The target is Virulence-associated protein 2 from Helicobacter typhlonius, possibly only one domain of it. The binder is a nanobody of 113 residues, numbered straight along the chain rather than by an antibody scheme.

Target sequence: MKFGKTDNKRLKSIAFDLDTKALQEHYTKGDWHNAYNDIAAFLGKQHFTLSQGSVYDSTTKFSDRELGFLIETMSEELTWLPHCVKSIRGL

Starting design: QVQLQESGGGLVQPGGSLRLSCAASGTIANSLLLGWYRQAPGKERELVASIFINGVTIYAESVEGRFTISRDNVKNTLYLQMNSLKPEDTAMYYCRDRTTNSWGQGTQVTVSS

Modelled complex:
């Protein structure tokens, strides 16, 4: 399948709100404050940049297929994240 | 190894509703991420909705406000409630647990007048 051919590709913004109590329980890689750095590193590799607060804006367009893949990969690599998200917003 | 089986599809008029079910052969209680995808003929399979282990949900823009994903960890079943259906929702619908590393046969939803 050739990527780059899609009717529904759009720039995306993703905002995370984390439960710091859940982070203290589930983030086991040292200081739980580092969880924010892990999110930034993952999203940076996926062509998102931090814009303001906890909002990440993509620099490339994404389809809904690619968003699904991104969410799956993020949950697989940051296995603590699905326990610790209070809200996630973005299209 | 968990196997997933979708059901509940059918033919429905625009504005109608359907509830899809995804029965798992084992527990889904520890599944970090569950989701629904759909694929129309000649198009790529696309994300519809996802639910994290803690219950937080994510929706594709095209279905937000109309569809609701939920999970029942006792019955090991994932649901998709689809309201206000439109012709563009016509597709084969697939459930997904990353740990299955496969796609089921799906359930067809057809929205036509």
């Amino acid at each position: 399948m050739k990527f780059g051919k899609t009717d529904n590709k759009r720039l995306k913004s993703i905002a995370f709100d984390l439960d710091t109590k859940a982070l203290q329980e589930h983030y086991t890689k040292g200081d739980w404050h580092n969880a924010y750095n892990d999110i930034a590193a993952f999203l940076g590799k996926q062509h998102f940049t931090l814009s303001q607060g906890s909002v990440y804006d993509s620099t490339t367009k994404f389809s809904d297929r690619e968003l699904g893949f991104l969410i799956e990969t993020m949950s697989e690599e940051l296995t603590w994240l699905p326990h610790c998200v209070k809200s996630i917003r973005g299209l | 190894q968990v196997q997933l089986q979708e059901s509940g599809g059918g033919l429905v008029q625009p504005g109608g509703s359907l509830r899809l079910s995804c029965a798992a052969s084992g527990t889904i209680a520890n599944s970090l991420l569950l989701g629904w995808y759909r694929q129309a003929p000649g198009k790529e399979r696309e994300l519809v909705a996802s639910i994290f282990i803690n219950g937080v949900t994510i929706y594709a823009e095209s279905v937000e406000g109309r569809f609701t994903i939920s999970r029942d960890n006792v019955k090991n079943t994932l649901y998709l409630q689809m309201n206000s259906l439109k012709p563009e929702d016509t597709a084969m619908y697939y459930c997904r647990d990353r740990t299955t590393n496969s796609w089921g046969q799906g359930t067809q939803v057809t929205v036509s007048s």

The starting design sat across a target helix running from Asp64 to Glu76, the nearby Pro82 and His83, and a strand from Lys86 to Gly90. In CDR1, Leu32 lay against target Thr79, Pro82 and His83, while Leu33 met Ile71, Glu72 and Ser75. In CDR2, Phe52 and Ile53 covered Pro82, Asn54 hydrogen-bonded around Pro82 and Val85, Val56 touched Val85, and Ile58 reached Ile71 and Ile88. In CDR3, Arg96 and Arg98 formed salt bridges with target Glu72, and Arg98 also with Glu76. The framework added Tyr37, Glu44, Glu46 and Leu47 along the helix, and Glu61 paired with target Arg10.

All of this is computed, not measured: each structure is a model's prediction, and each effect comes from comparing how favorable the model judged the interfaces to be.

## Leu33Gly + Leu34Met + Thr99Ser

This variant changed two neighbors in CDR1 and one residue in CDR3. Leu33 lay against target Ile71, Glu72 and Ser75; Leu34 and Thr99 had no steady contact with the target. The variant is predicted to bind far worse than the starting design, which remained the reference. The model could no longer place the binder with confidence, so there are no new contacts to read. Glycine's lack of a side chain at 33 may have contributed, but the edits were not separated.

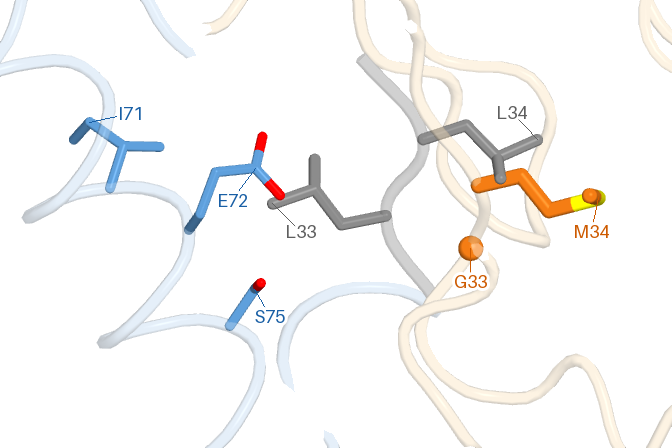
Close-up of Leu33Gly and Leu34Met near target Ile71, Glu72 and Ser75, with the old side chains gray, the new ones orange and the target's residues blue. These views use one predicted model apiece and draw its polar contacts as dashes; the text follows the consensus of the predictions, so the two can differ.

## Ile53Lys + Val56Asp + Arg96Gly

Here two hydrophobic CDR2 residues became charged and a CDR3 arginine was removed. Ile53 covered target Pro82 and His83, Val56 touched Val85, and Arg96 held a salt bridge with Glu72. The result is expected to be a far weaker binder, and the reference was kept. Again the binder had no reliable placement. Putting charge where nonpolar side chains had been buried, while giving up a salt bridge, plausibly hurt, though the share of each edit is unknown.

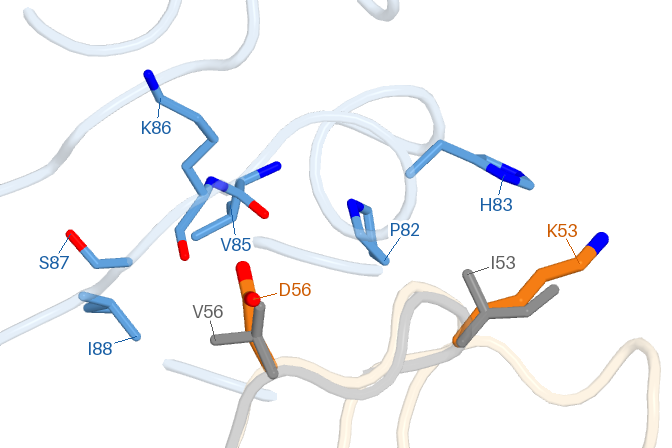
Close-up of Val56Asp and Ile53Lys, the variant laid onto the earlier design's pose, near target Pro82, His83, Val85, Lys86, Ser87 and Ile88.

## Asn54Gln

A single edit in CDR2. The side chain of Asn54 hydrogen-bonded to the backbone of target Pro82 and Val85 and lay against His83, while its own backbone bonded to that of Pro82. Glutamine keeps the same amide group on a longer side chain. Even so, this variant is predicted to bind far more weakly, and Asn54 stayed in the reference. No dependable pose came back. Since the chemistry is otherwise alike, the extra length is the likely problem.

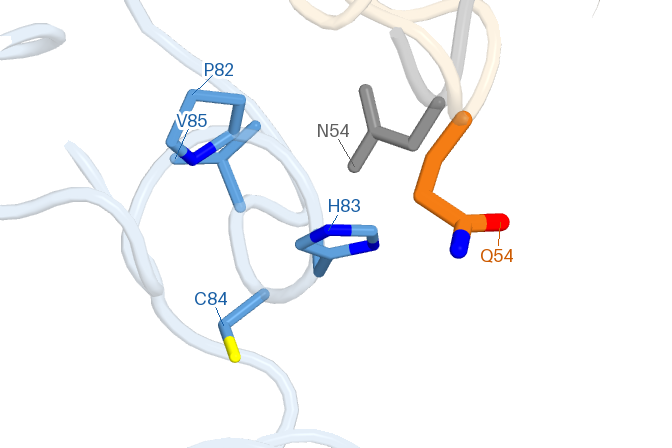
Close-up of Asn54Gln near target Pro82, His83, Cys84 and Val85.

## Leu32Asn + Leu33Ser + Arg98Ser

Three larger side chains gave way to small polar ones. Leu32 lay against target Thr79, Pro82 and His83; Leu33 against Ile71, Glu72 and Ser75; Arg98 made salt bridges with Glu72 and Glu76. This variant is predicted to bind better, and all three edits were carried forward.

The pose shifted. Asn32 hydrogen-bonded to the backbone of Thr79 and to His83 and still touched Pro82, Ser33 hydrogen-bonded to Glu72, and Ser98 rested on Glu76. Ser50 gained a hydrogen bond to Glu72, while Tyr37 traded its contacts with Gly68 and Glu72 for one with Phe69. The new polar contacts may have outweighed the lost salt bridges, but no single edit can be credited.

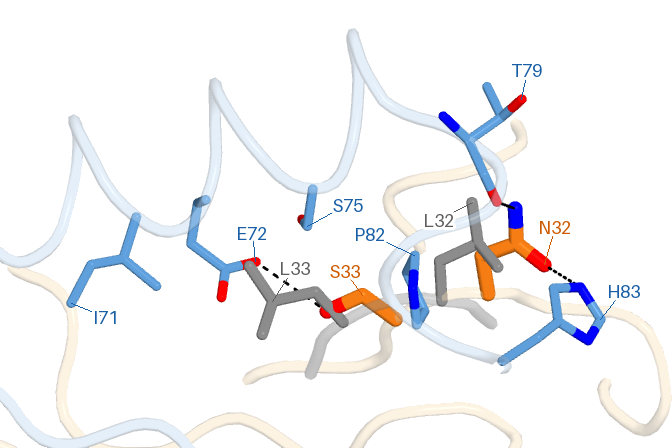
Close-up of Leu32Asn and Leu33Ser near target Ile71, Glu72, Ser75, Thr79, Pro82 and His83.

## Ile58Phe

This edit enlarged a hydrophobic CDR2 residue. In the shifted pose, Ile58 touched only target Ile88. With phenylalanine there, the variant is expected to be a stronger binder than the reference, and Phe58 was kept. It reached Ile71, Ile88 and Arg89. Tyr37 regained a hydrogen bond to Glu72 and Glu61 added a salt bridge with Lys12, while Tyr37 lost Phe69 and Ser98 lost Glu76. The larger aromatic ring probably helped by covering more of the nonpolar surface.

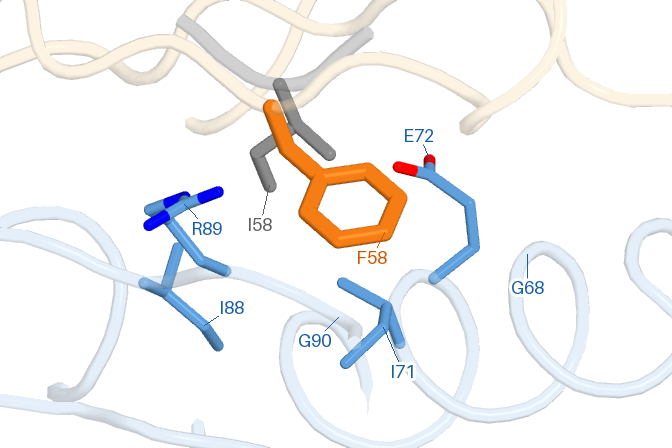
Close-up of Ile58Phe near target Gly68, Ile71, Glu72, Ile88, Arg89 and Gly90.

## Phe52Met

Phe52, also in CDR2, sat against target Ser75, Pro82 and Val85. The edit replaced its ring with a flexible, unbranched side chain that is still hydrophobic. The methionine variant is predicted to bind worse, so Phe52 stayed. Met52 kept Pro82 and Val85 but lost Ser75. The reduced contact fits the loss of the ring, which seems to suit this spot better.

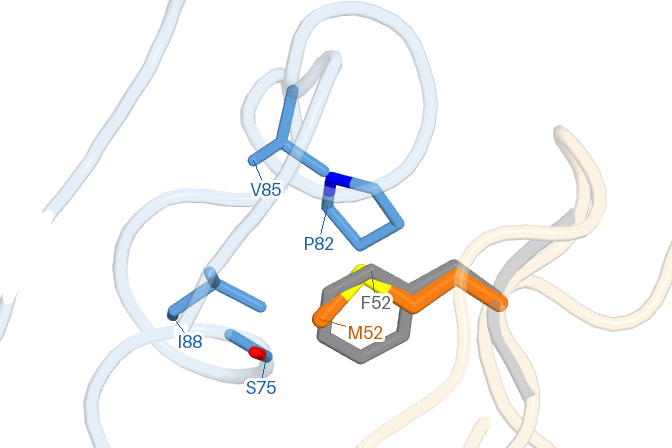
Close-up of Phe52Met near target Ser75, Pro82, Val85 and Ile88.

## Ser33Tyr + Val56Pro + Phe58Val

Ser33 only grazed target Glu72 in the reference. Val56 lay against Val85, Lys86 and Ser87, and Phe58 against Ile71, Ile88 and Arg89. Together the edits put a bulky ring in CDR1, a rigid proline in CDR2 and a smaller side chain at 58. This variant is predicted to bind far more weakly, and none of its edits was adopted. The binder's placement became unreliable. Loss of the aromatic ring at 58 is one plausible cause, but the other two edits could matter as much.

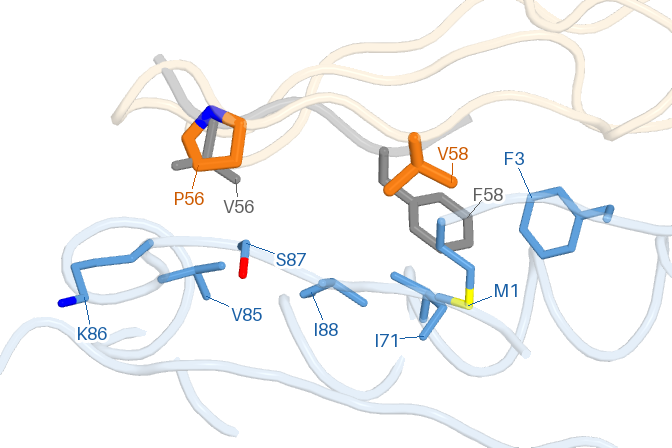
Close-up of Val56Pro and Phe58Val near target Met1, Phe3, Ile71, Val85, Lys86, Ser87 and Ile88.

## Ser50Lys + Phe58Trp + Thr100Ser

Ser50 hydrogen-bonded to target Glu72, Phe58 covered Ile71, Ile88 and Arg89, and Thr100 had no steady contact. The edits brought a positive charge, a larger aromatic and a near-neutral swap. As a set they are predicted to bind more tightly, and all three entered the reference.

Lys50 lay against Glu72, and Trp58 spread over Leu67, Gly68, Ile71 and Ile88. Ser100 remained without contact. Tyr37 also touched Glu72, Arg96 gained a salt bridge with it, and Leu47 moved off it. Greater aromatic coverage and a positive charge beside an acidic residue both fit the gain, though the two were not tested apart.

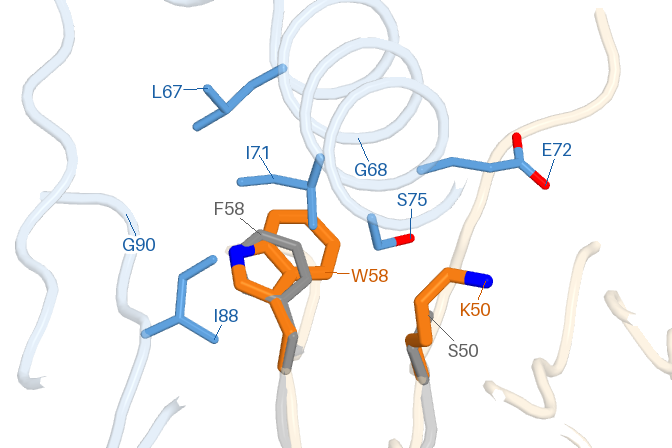
Close-up of Phe58Trp and Ser50Lys near target Leu67, Gly68, Ile71, Glu72, Ser75, Ile88 and Gly90.

## Ser98Asn

Ser98 in CDR3 made only marginal contact with target Glu76. Asparagine offers a longer polar side chain. The variant is predicted to bind about as well as the reference, and serine was retained. Asn98 did hydrogen-bond to Glu72 and Glu76, and the backbone of Arg45 bonded to Arg65. Those additions brought no predicted benefit, and the contacts do not show why.

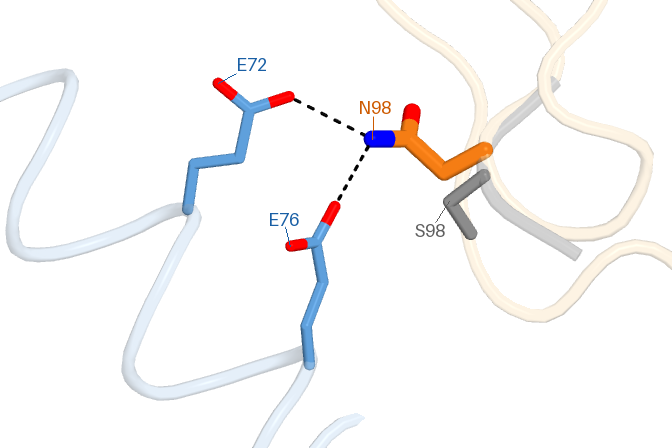
Close-up of Ser98Asn near target Glu72 and Glu76.

## Val56Ala + Thr57Glu + Trp58Ile

Three adjacent CDR2 residues changed. Val56 touched target Val85 and Lys86, Thr57 brushed Ile88, and Trp58 covered Leu67, Gly68, Ile71 and Ile88. This variant is expected to be a weaker binder, and the reference held. Ala56 kept only Val85, Glu57 had no steady contact, and Ile58 kept only Ile88. Phe52 picked up Ile88, but Glu61 lost its salt bridge with Lys12. The smaller side chains at 56 and 58 likely left nonpolar surface uncovered.

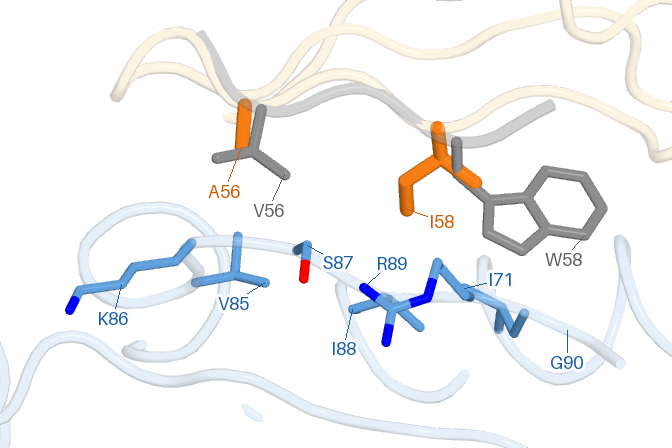
Close-up of Trp58Ile and Val56Ala near target Ile71, Val85, Lys86, Ser87, Ile88, Arg89 and Gly90.

## Asn32Ile + Ser33Asp + Lys50Thr

Asn32 now lay against target Pro82 alone, Ser33 had no steady contact, and Lys50 sat against Glu72. The edits made 32 hydrophobic, put a negative charge at 33 and removed one positive charge at 50. The combination is predicted to bind worse, so the reference did not change. Ile32 covered Pro82 and His83, and Asp33 hydrogen-bonded to Ser75, but Thr50 touched nothing steadily. Making the binder more negative near the acidic Glu72 is a likely drawback.

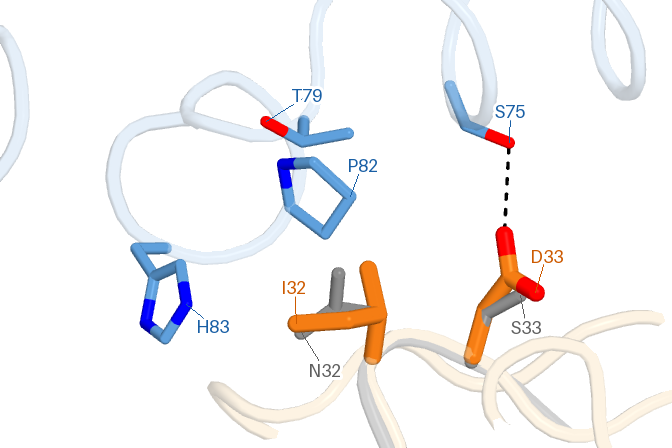
Close-up of Asn32Ile and Ser33Asp near target Ser75, Thr79, Pro82 and His83.

## Ile53Leu + Arg96Ser + Ser98Asn

Ile53 covered target Pro82 and His83, Arg96 made salt bridges with Glu72 and Glu76, and Ser98 barely reached Glu76. The variant is predicted to bind far worse, leaving the reference in place. Leu53 kept both of its neighbors and Asn98 hydrogen-bonded to Glu72, while Phe52 gained Ile88. Ser96, however, had no steady contact. As Ser98Asn alone made little difference, the lost salt bridges are the likelier cause, although Ile53Leu was not tested by itself.

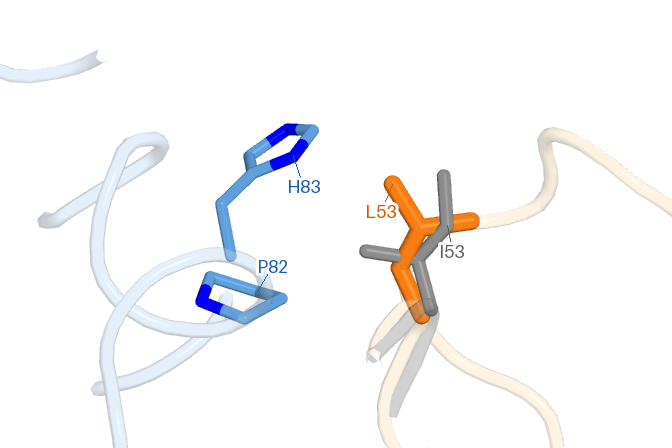
Close-up of Ile53Leu near target Pro82 and His83.

## Lys50Arg

This edit kept the positive charge at 50 but changed its shape and size. Lys50 lay against target Glu72. With arginine, the variant is predicted to bind far more weakly, and Lys50 remained. Arg50 still touched Glu72 and even formed a salt bridge with it, so the contacts do not explain the drop. The bulkier head group may have fitted poorly, but that is a guess.

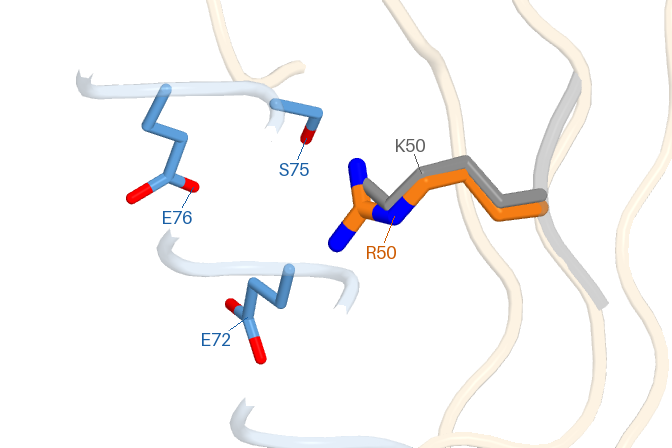
Close-up of Lys50Arg near target Glu72, Ser75 and Glu76.

## Phe52Ser + Ile53Phe + Trp58Val

All three edits fell on hydrophobic CDR2 positions. Phe52 sat against target Ser75, Pro82 and Val85, Ile53 against Pro82 and His83, and Trp58 against Leu67, Gly68, Ile71 and Ile88. This variant is expected to be a far weaker binder, and it was set aside. The binder settled in a different pose: Ser52 met Phe69, Phe53 met Arg65, and Val58 met Phe42, Phe69 and Thr73. Losing two aromatic rings probably weakened its hold on the original site.

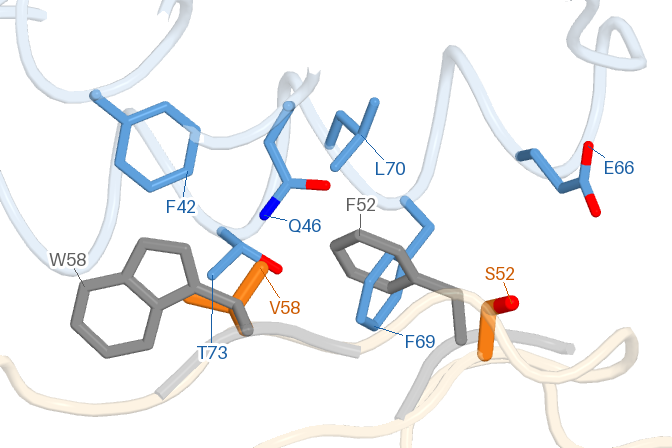
Close-up of Trp58Val and Phe52Ser, the old binder laid onto the new pose, near target Phe42, Gln46, Glu66, Phe69, Leu70 and Thr73.

## Asn32Gln + Asn54Glu + Val56Leu

Asn32 touched target Pro82, Asn54 held its hydrogen bonds around Pro82 and Val85, and Val56 lay against Val85 and Lys86. The edits lengthened all three side chains and made 54 negative. The variant is predicted to bind far worse, and the reference stood. The pose was again different: Gln32 hydrogen-bonded to Arg65; Glu54 bonded to Ser63 and paired with Arg65, but sat close to the like-charged Glu66; and Leu56 lay among Phe62, Glu66, Phe69 and Leu70. Disrupting the Asn54 contacts is a likely contributor.

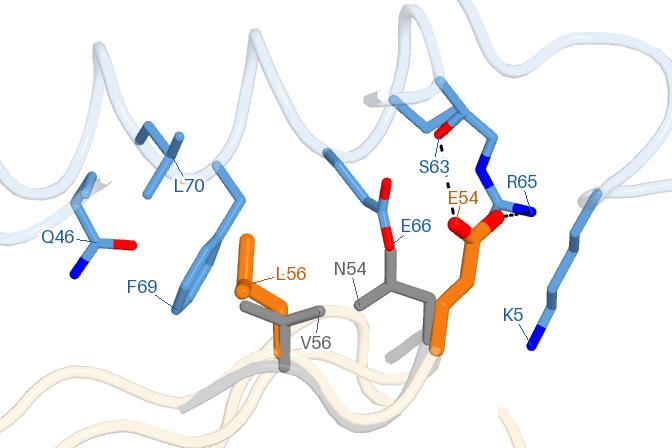
Close-up of Asn54Glu and Val56Leu, the old binder laid onto the new pose, near target Lys5, Gln46, Ser63, Arg65, Glu66, Phe69 and Leu70.

## Asn32Leu + Lys50Ser + Ser98Thr

Two of these edits restored residues from the starting design, Leu32 and Ser50. Asn32 touched target Pro82, Lys50 lay against Glu72, and Ser98 skimmed Glu76. The variant is predicted to bind more weakly, and no edit was kept. Leu32 gained Thr79 and His83, but Ser50 and Thr98 made only faint contact. Leu47 reached Glu72, whereas Tyr37 and Arg96 lost their contacts with it. Weaker engagement of Glu72 probably outweighed the added hydrophobic contact.

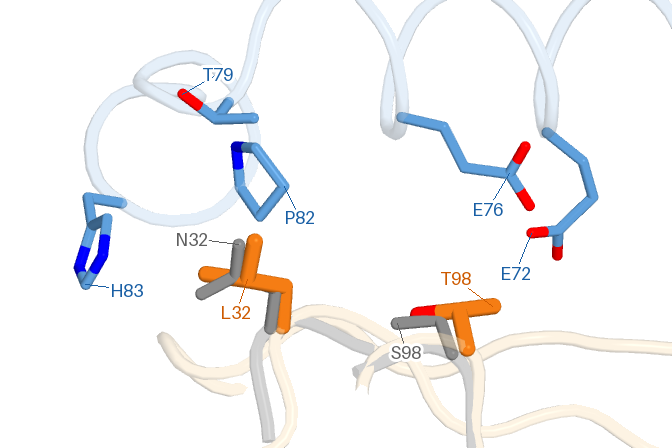
Close-up of Asn32Leu and Ser98Thr near target Glu72, Glu76, Thr79, Pro82 and His83.

## Asn32Leu + Val56Asn + Trp58Leu

Asn32 touched target Pro82, Val56 covered Val85 and Lys86, and Trp58 spanned Leu67, Gly68, Ile71 and Ile88. The edits made 32 hydrophobic, 56 polar and 58 smaller. This variant is predicted to bind far more weakly, so the reference carried on. The model gave no trustworthy placement. A polar side chain at 56 and the missing ring at 58 are both plausible causes, and cannot be told apart.

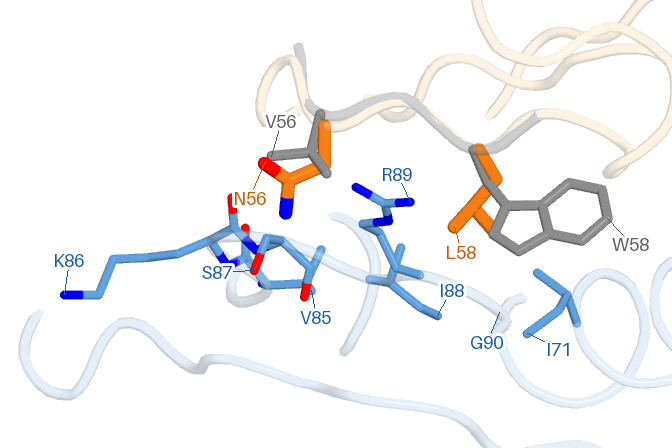
Close-up of Trp58Leu and Val56Asn, the variant laid onto the earlier design's pose, near target Ile71, Val85, Lys86, Ser87, Ile88, Arg89 and Gly90.

## Asn32His + Ile53Pro + Ser98His

Asn32 touched target Pro82, Ile53 covered Pro82 and His83, and Ser98 skimmed Glu76. The edits introduced two histidines and a proline. The variant is expected to be a far weaker binder, and the reference was retained. His32 had no steady contact; Pro53 kept both neighbors; His98 lay against Glu72 and hydrogen-bonded to it. But Asn54 lost its backbone bond to Pro82 and its contact with His83. Proline's rigidity may have disturbed the loop beside Asn54.

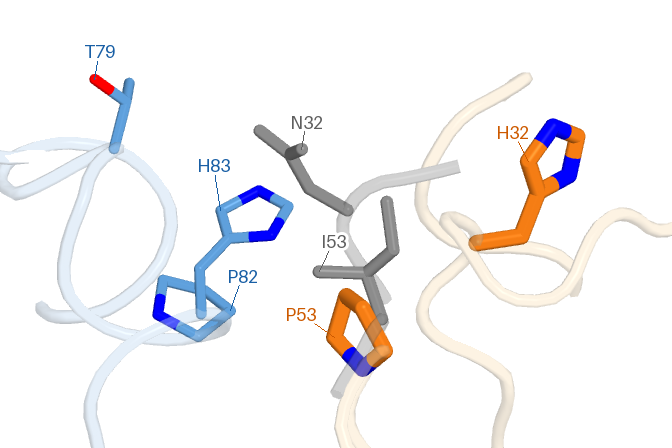
Close-up of Ile53Pro and Asn32His near target Thr79, Pro82 and His83.

## The final design

The best design overall was the variant that introduced Lys50, Trp58 and Ser100 on top of Asn32, Ser33 and Ser98. It is predicted to bind far better than the starting design, with a confidently modelled interface.

Final design: QVQLQESGGGLVQPGGSLRLSCAASGTIANSNSLGWYRQAPGKERELVAKIFINGVTWYAESVEGRFTISRDNVKNTLYLQMNSLKPEDTAMYYCRDSTSNSWGQGTQVTVSS

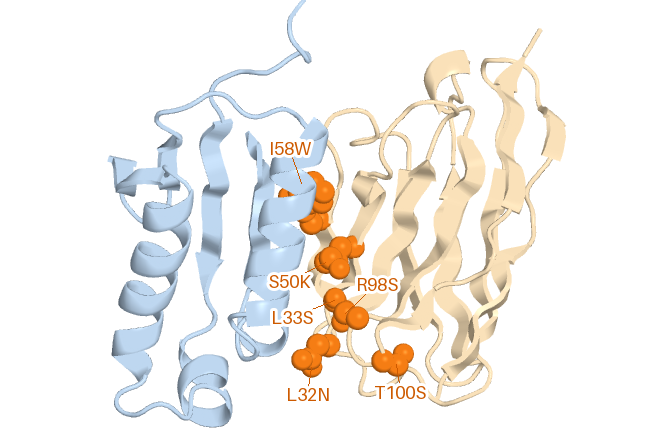
The whole final complex, target pale blue and binder pale orange, with the side chains that differ from the start as orange spheres.

## What this target wants from a binder

The predictions favor a broad aromatic at 58, over target Leu67, Gly68, Ile71 and Ile88. Phenylalanine alone improved on isoleucine, tryptophan came in with a further gain, and every variant that returned to a smaller aliphatic residue did worse, though always alongside other edits. Phe52 should also stay aromatic: methionine alone was worse.

Asn54 is the clearest position to protect, since one extra carbon in glutamine was enough for a large predicted loss. Beside it, Ile53 and Val56 are best left as compact hydrophobics over Pro82, His83 and Val85. Every replacement there accompanied a worse result, but never on its own.

Around the acidic Glu72 and Glu76, the predictions favor Arg96 and Lys50. Arginine is no substitute at 50, so positive charge alone is not enough. Position 98 can be small and polar: serine and asparagine came out about equal, while threonine and histidine appeared only in worse combinations.

In CDR1, Asn32 and Ser33 arrived together in a better variant, and later replacements came only in worse combinations, so the preference there is tentative. Tyr37, Glu44, Glu46, Leu47 and Glu61 also line the interface but were never varied, so the safest course is to leave them alone.